Interviewer: What is the target?

Designer: The mitochondrial pyruvate carrier from the fungal family Aspergillaceae, though the sequence may cover only one domain. The site is a mostly helical surface, with aromatic and aliphatic side chains, a few polar ones and some arginine.

Interviewer: The target sequence is: MTTPAPAVPSRTLQASALSFIALSIGHTLGGKQWTADPAYTIISNSKPWALGIVGWFQGSAFFFTTGLLHYQWARNPLALRDPTNKAIAVITNAMLWASSSWYFRYGIKENAVVVGLGAVLQGVAVLRSWF

The starting design, a 94-residue minibinder, is: MKELEKEFDENIKELDKLLKEILEMAPNADEDRKLILALAFEIAFFALQFSKINYADIKEKYPDGDGEEAKKEMEEIIKVQKAAIKIAKKLMKL

Folding the sequences together gives this model.
């Protein structure tokens, strides 16, 4: 009976983790900017306004938490062989591409590019660990 | 519109085929080749997701389906599909 080889840390998963932390920071700063736009503040103190605020900054927390998870995977890439971690990685990648596609469609090109680059980096890092 | 939807569907099938081929190729590739194949996979997967999301939106936005605006938006999706197929195939040959 052989023991599995020790996990080798993944530099590409580490890079993806750092990119998610950077995305969280940028998403938070960007949220402070766009929520101050008069097109949005015209509905201040309404239910849709509050939902927009809560949803956006929950997205910042999502990026941060996702970064921590990819850091954990970077330290032990074999963890990505677990079906639950595979599902999380696939859903994350699909959601990033869906977000990028929606931003592109509605002319928010900077967000589309930044999120799309995040999707490429995350997807390559994860797929490389599975290949 | 009917012809555009046919082309759209054929490009979806090609993208699915490329994704499956990449998964078959990757186990036997060295580490540098695996990175290139992972990139090809992401490009094809992006185009697949982009296609489905935008097509659903077109059908919701233009329920009658035959306006000039709907056709232009379908043509833009097809451009993305064709570009992604071309790039993914190129990467797969490296």
């Amino acid at each position: 009976m052989t023991t599995p080889a020790p996990a080798v840390p993944s530099r590409t998963l580490q890079a993806s983790a750092l990119s998610f932390i950077a995305l969280s920071i940028g998403h938070t700063l960007g949220g402070k900017q766009w929520t101050a736009d008069p097109a949005y503040t015209i509905i201040s103190n309404s239910k849709p306004w509050a939902l927009g605020i809560v949803g956006w900054f929950q997205g910042s927390a999502f990026f941060f938490t996702t970064g921590l998870l990819h850091y954990q995977w970077a330290r032990n890439p074999l963890a990505l062989r677990d079906p639950t971690n595979k599902a999380i990685a696939v859903i994350t990648n699909a959601m990033l591409w869906a977000s990028s596609s929606w931003y592109f469609r509605y002319g928010i090109k900077e967000n589309a590019v930044v999120v799309g680059l995040g999707a490429v980096l995350q997807g390559v890092a994860v797929l490389r660990s599975w290949f | 519109m009917k012809e555009l939807e046919k082309e759209f569907d054929e490009n979806i099938k090609e993208l699915d085929k490329l994704l499956k081929e990449i998964l078959e190729m990757a186990p036997n590739a060295d580490e540098d080749r695996k990175l290139i194949l992972a990139l090809a996979f992401e490009i094809a997967f992006f185009a697949l997701q982009f296609s489905k999301i935008n097509y659903a939106d077109i059908k919701e936005k233009y329920p009658d389906g035959d306006g000039e605006e709907a056709k232009k938006e379908m043509e833009e999706i097809i451009k993305v599909q064709k570009a992604a197929i071309k790039i993914a195939k190129k990467l797969m040959k490296l």

How do they meet?

Designer: Mainly through the binder's second helix, which runs from the target's Phe131 and Arg128, past Leu127 and Trp97, to Trp102 and Arg105. Every structure and binding outcome here is computed, and none is measured. Mutations are always in the binder, and the residues we name from 90 upward all belong to the target.

Interviewer: Take Phe46 to Tyr. Phe46 rests against the target's Trp97.

Designer: That is predicted to impair binding, and the mutant has no reliable placement on the target. Tyrosine adds only a hydroxyl, so this spot may have little room for it, or no partner to repay its loss of water.

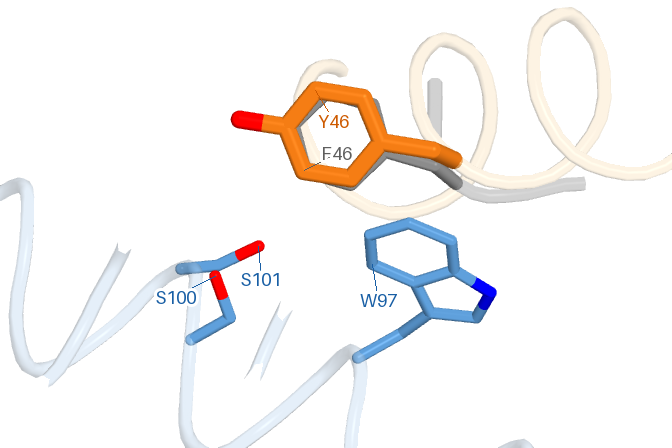
Phe46 to Tyr near the target's Trp97, Ser100 and Ser101, with the old side chain gray, the new one orange and target residues blue. Here and below, any dashes link polar atoms that lie close in one sampled model; only those that persist from model to model count as bonds in the text.

Interviewer: What about Asp16 to Asn, in the first helix? Asp16 has no lasting contact with the target.

Designer: Binding is predicted to improve, making this the best design so far. Asn16 stays off the target too. The mutation removes a negative charge, but the contacts don't explain the gain.

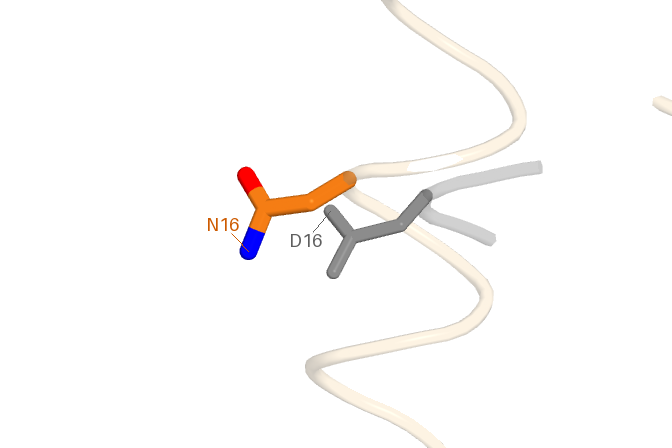
Asp16 to Asn, with no target residue near enough to draw.

Interviewer: Now Lys34 to Ser with Glu42 to Lys. Lys34 lies against the target's Phe131 and hydrogen-bonds to its backbone. Glu42 hydrogen-bonds to Asn93 and Trp97 and touches Gly123 and Leu127.

Designer: The pair is predicted to impair binding severely, leaving no trustworthy pose. Serine has less reach, and lysine cannot accept hydrogen bonds as glutamate does. Either could matter, and this mutant can't separate them.

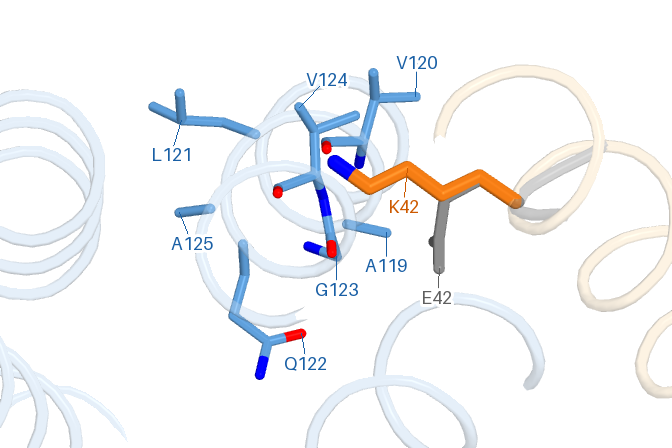
Glu42 to Lys, overlaid on the earlier design's pose beside the target's Val120, Gly123 and Val124.

Interviewer: And Glu73 to Ala? From the third helix, Glu73 forms a salt bridge with the target's Arg105.

Designer: It is predicted to impair binding. Ala73 makes no stable contact, and the binder's Asn54 also loses its hydrogen bond to Arg105. The glutamate probably both offsets the arginine's charge and holds it where other partners can reach it.

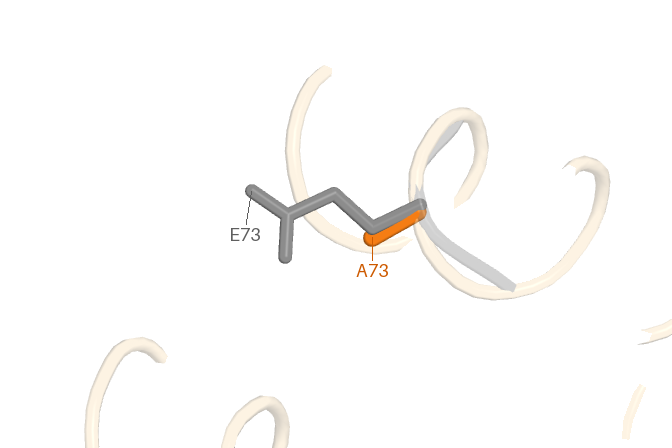
Glu73 to Ala, with the old binder overlaid on the new pose and no target residue near enough to draw.

Interviewer: Suppose Glu42 to Leu is made alone, at the position that hydrogen-bonds to the target's Asn93 and Trp97.

Designer: Binding is predicted to be greatly impaired, with no dependable arrangement of the complex. Leucine might seem suited to such greasy surroundings, but the asparagine amide and tryptophan NH are hydrogen-bond donors. Covering them without supplying an acceptor is likely costly.

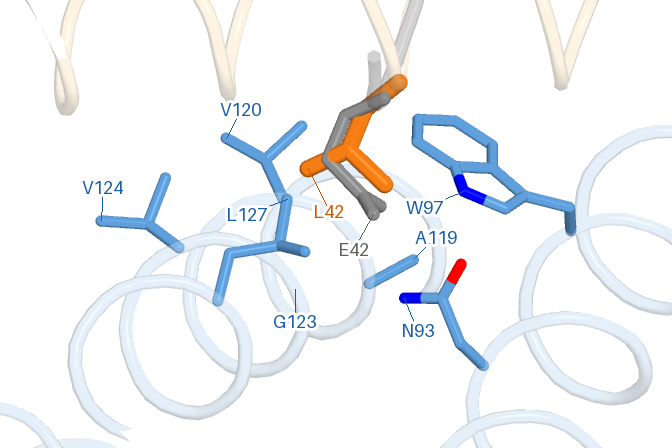
Glu42 to Leu among the target's Asn93, Trp97, Gly123 and Leu127.

Interviewer: How does Asp57 to Lys fare? In the best design so far, Asp57 sits against the target's Trp102, Arg105 and Tyr106, with a salt bridge to the arginine and a hydrogen bond to the tyrosine.

Designer: The reversal is predicted to impair binding heavily, and no convincing pose emerges. It presumably turns attraction to Arg105 into repulsion, while removing the acceptor for Tyr106.

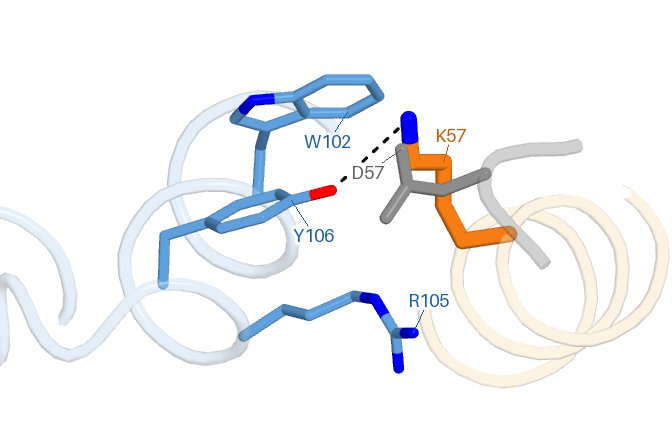
Asp57 to Lys beside the target's Trp102, Arg105 and Tyr106.

Interviewer: Then Lys61 to Arg. Lys61 lies near the target's Arg105, positive beside positive.

Designer: Although the charge is unchanged, this too is predicted to impair binding sharply, and the binder's position becomes uncertain. The broader guanidinium group may crowd the network around Arg105, but the contacts don't account for so large an effect.

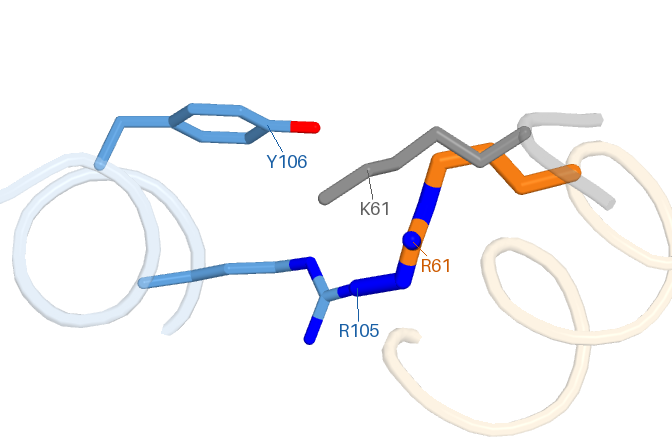
Lys61 to Arg near the target's Arg105 and Tyr106.

Interviewer: What happens with Ile43 to Val? Ile43 is in the second helix, without a consistent target contact.

Designer: It is predicted to improve binding, so it joins Asn16 in the best design so far. Val43 doesn't engage the target either, but the binder's Leu39 now meets Val124. Trimming a methyl group may let the helix settle a little differently.

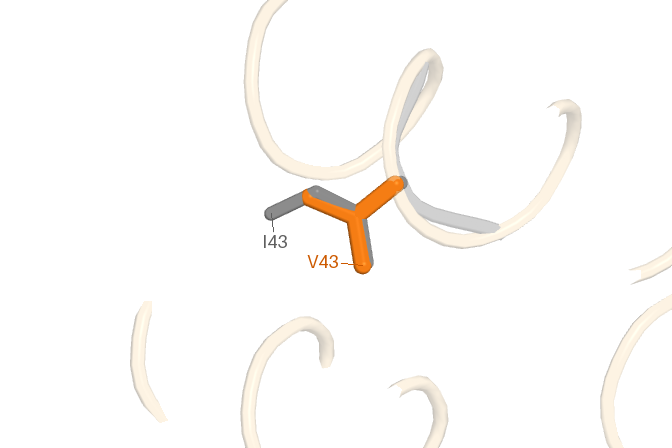
Ile43 to Val, with no target residue within drawing range.

Interviewer: Consider Ala38 to Val. Ala38 nestles against the target's Val124 and Leu127.

Designer: Here the mutation is predicted to impair binding badly, and the model finds no credible fit. Alanine probably lets the helices approach closely, whereas a branched valine could wedge them apart. Valine is also a poorer helix former.

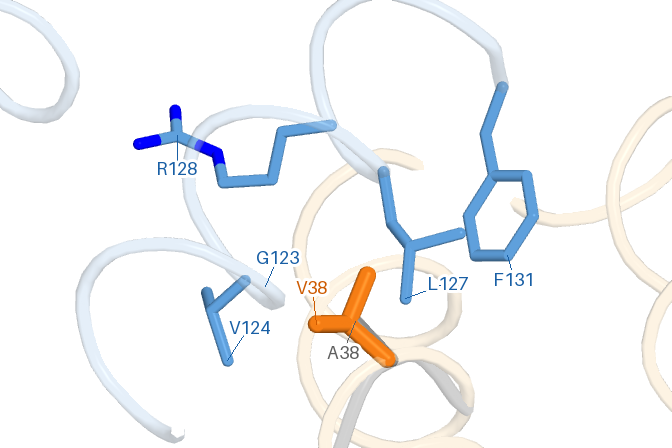
Ala38 to Val, overlaid on the earlier design's pose near the target's Val124, Leu127 and Arg128.

Interviewer: What of Phe8 to Met with Ile53 to Val? Phe8, in the first helix, has no regular target contact, while Ile53 touches Ala98 and Trp102.

Designer: Together they are predicted to improve binding, and both enter the best design so far. Met8 remains away from the interface. Val53 keeps the old contacts and adds the target's Ser101, perhaps because a smaller side chain sits closer. Neither mutation can be credited alone.

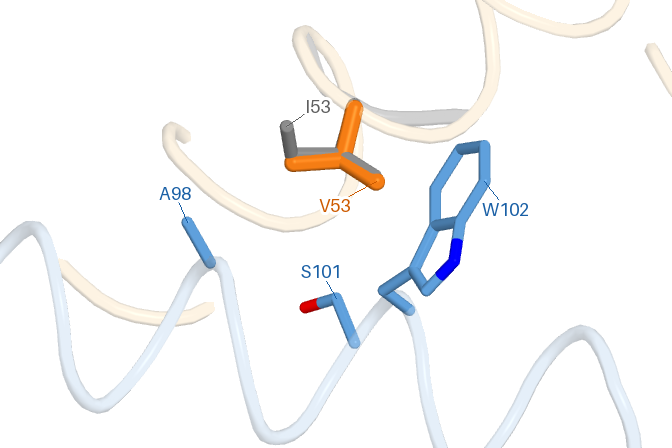
Ile53 to Val against the target's Ala98, Ser101 and Trp102.

Interviewer: And Phe41 to Met, where the ring leans on the target's Leu127?

Designer: That one is predicted to impair binding. Met41 still touches Leu127, so the list of partners doesn't reveal why. A flat, rigid ring may cover the leucine better than a flexible chain does.

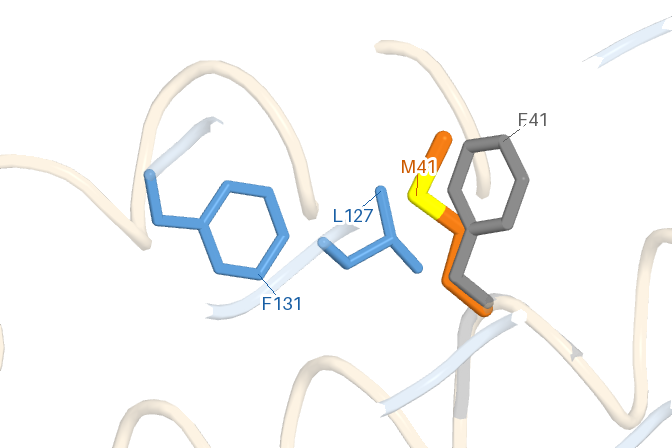
Phe41 to Met near the target's Leu127 and Phe131.

Interviewer: How about Ala26 to Met? Ala26, in the first helix, touches the target's Phe131.

Designer: The prediction is that it improves binding, and Met26 is carried into the best design so far. It reaches Leu127 as well as Phe131. The binder's Leu23 and Pro27 also gather against Phe131, and Glu31 regains the salt bridge to Arg128 seen in the starting design, while Lys34 lets go of Phe131. The longer side chain seems to fill out a hydrophobic cluster, outweighing that loss.

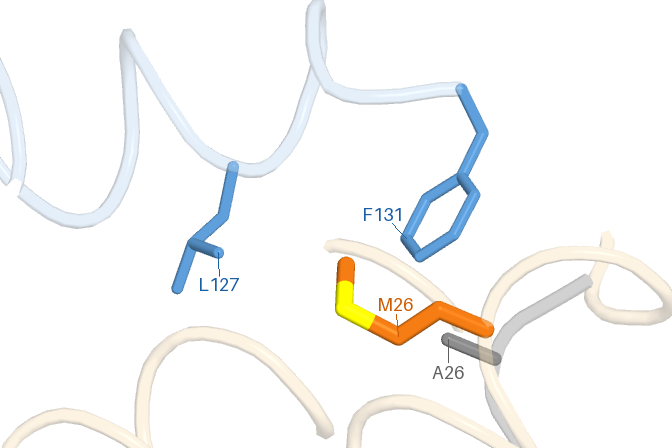
Ala26 to Met beside the target's Leu127 and Phe131.

Interviewer: Take Glu42 to Thr with Gln49 to Phe. Glu42 still hydrogen-bonds to the target's Asn93 and Trp97 and touches Gly123. Gln49 lies along Ala94 and Trp97.

Designer: This combination is predicted to impair binding drastically, with no well-defined pose. Threonine is likely too short to replace glutamate's hydrogen bonds, which fits the other mutants at that position. Phe49 could also crowd Trp97, but its share is unknown.

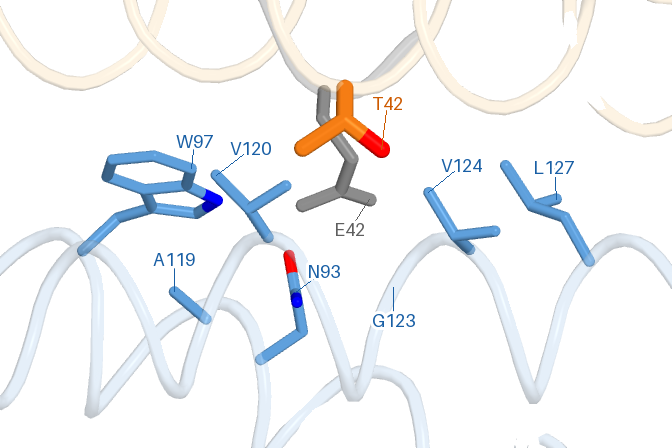
Glu42 to Thr near the target's Asn93, Trp97 and Gly123.

Interviewer: What does Asn54 to Tyr do? Asn54 hydrogen-bonds to the target's Arg105.

Designer: Predicted binding is about unchanged, so Asn54 stays. Tyr54 lies against Ser101 and Arg105 and hydrogen-bonds to the arginine's backbone. The new interactions apparently just make up for the old.

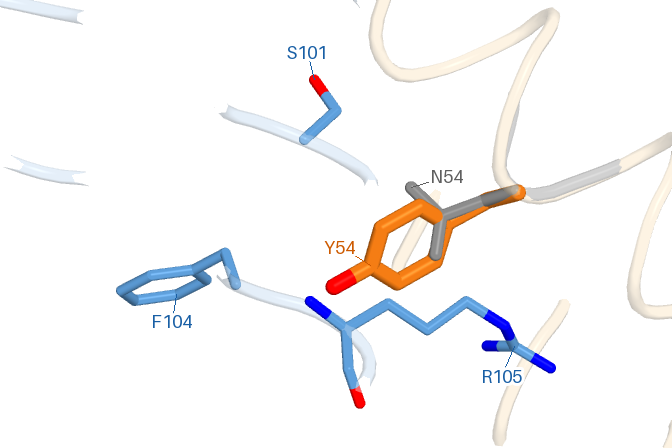
Asn54 to Tyr by the target's Ser101, Phe104 and Arg105.

Interviewer: And Lys61 to Trp, replacing the positive charge near the target's Arg105?

Designer: It is predicted to impair binding, so the lysine remains. Trp61 touches and hydrogen-bonds to Tyr106, and the binder's Asp57 gains a hydrogen bond to Trp102, yet Leu39 loses Val124 farther along the helix. As with arginine, extra bulk here may disturb the fit, even when it brings local contacts.

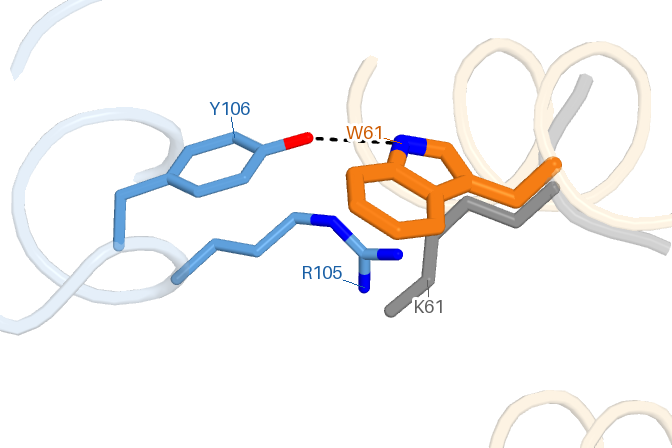
Lys61 to Trp near the target's Arg105 and Tyr106.

Interviewer: What about Phe45 to Met with Ile58 to Met? Phe45 covers the target's Asn93 and Ala94, and Ile58 only grazes Arg105.

Designer: They are predicted to leave binding much the same, and neither is kept. Met45 touches Ala94 and Trp97, while Met58 just brushes Arg105. The binder's Leu23 and Met26 trade Phe131 for Trp130, Glu42 picks up Val120, and Leu39 loses Val124. These exchanges may roughly cancel.

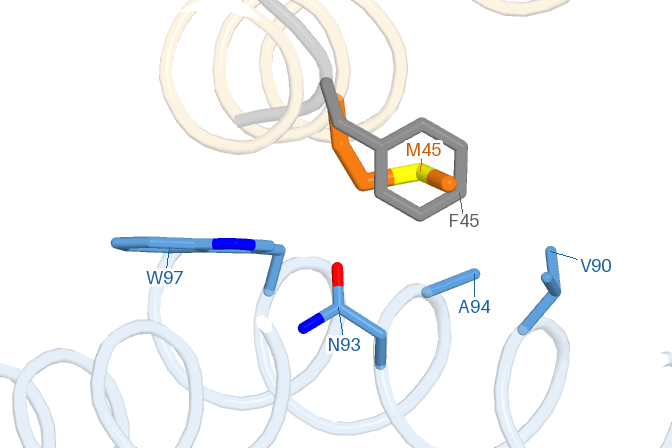
Phe45 to Met near the target's Asn93, Ala94 and Trp97.

Interviewer: Which design is best overall?

Designer: The one combining Phe8 to Met, Asp16 to Asn, Ala26 to Met, Ile43 to Val and Ile53 to Val. It is predicted to bind far better than the start, and its interface is modelled with confidence.

Its sequence is: MKELEKEMDENIKELNKLLKEILEMMPNADEDRKLILALAFEVAFFALQFSKVNYADIKEKYPDGDGEEAKKEMEEIIKVQKAAIKIAKKLMKL

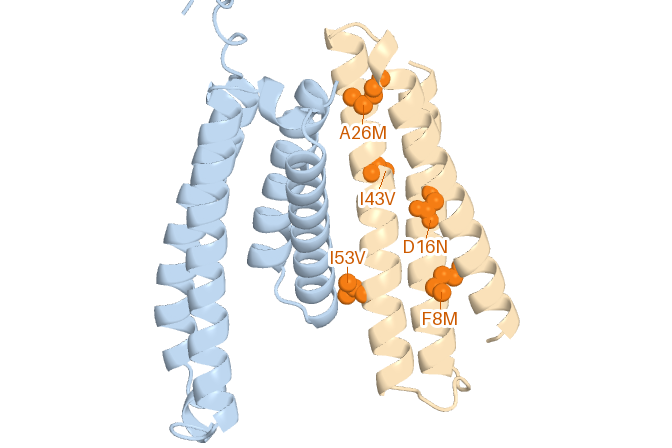
The final complex, with the target pale blue, the binder pale orange and side chains that differ from the start as orange spheres.

Interviewer: So what does this target want from a binder?

Designer: The predictions favor a close-fitting hydrophobic helix with precisely placed acids. On the binder, Glu42 accepts hydrogen bonds from the target's Asn93 and Trp97, while Asp57 and Glu73 pair with Arg105. Nearby, position 54 tolerates asparagine or tyrosine.

For packing, they favor a small alanine at 38, phenylalanine at 41 against the target's Leu127 and at 46 against Trp97, and a long hydrophobic side chain at 26 reaching Leu127 and Phe131. Valine suits 43, and also serves at 53, though that evidence comes from a paired mutation.

They disfavor removing or reversing those acidic charges, enlarging Ala38 or Lys61, and adding a hydroxyl to Phe46.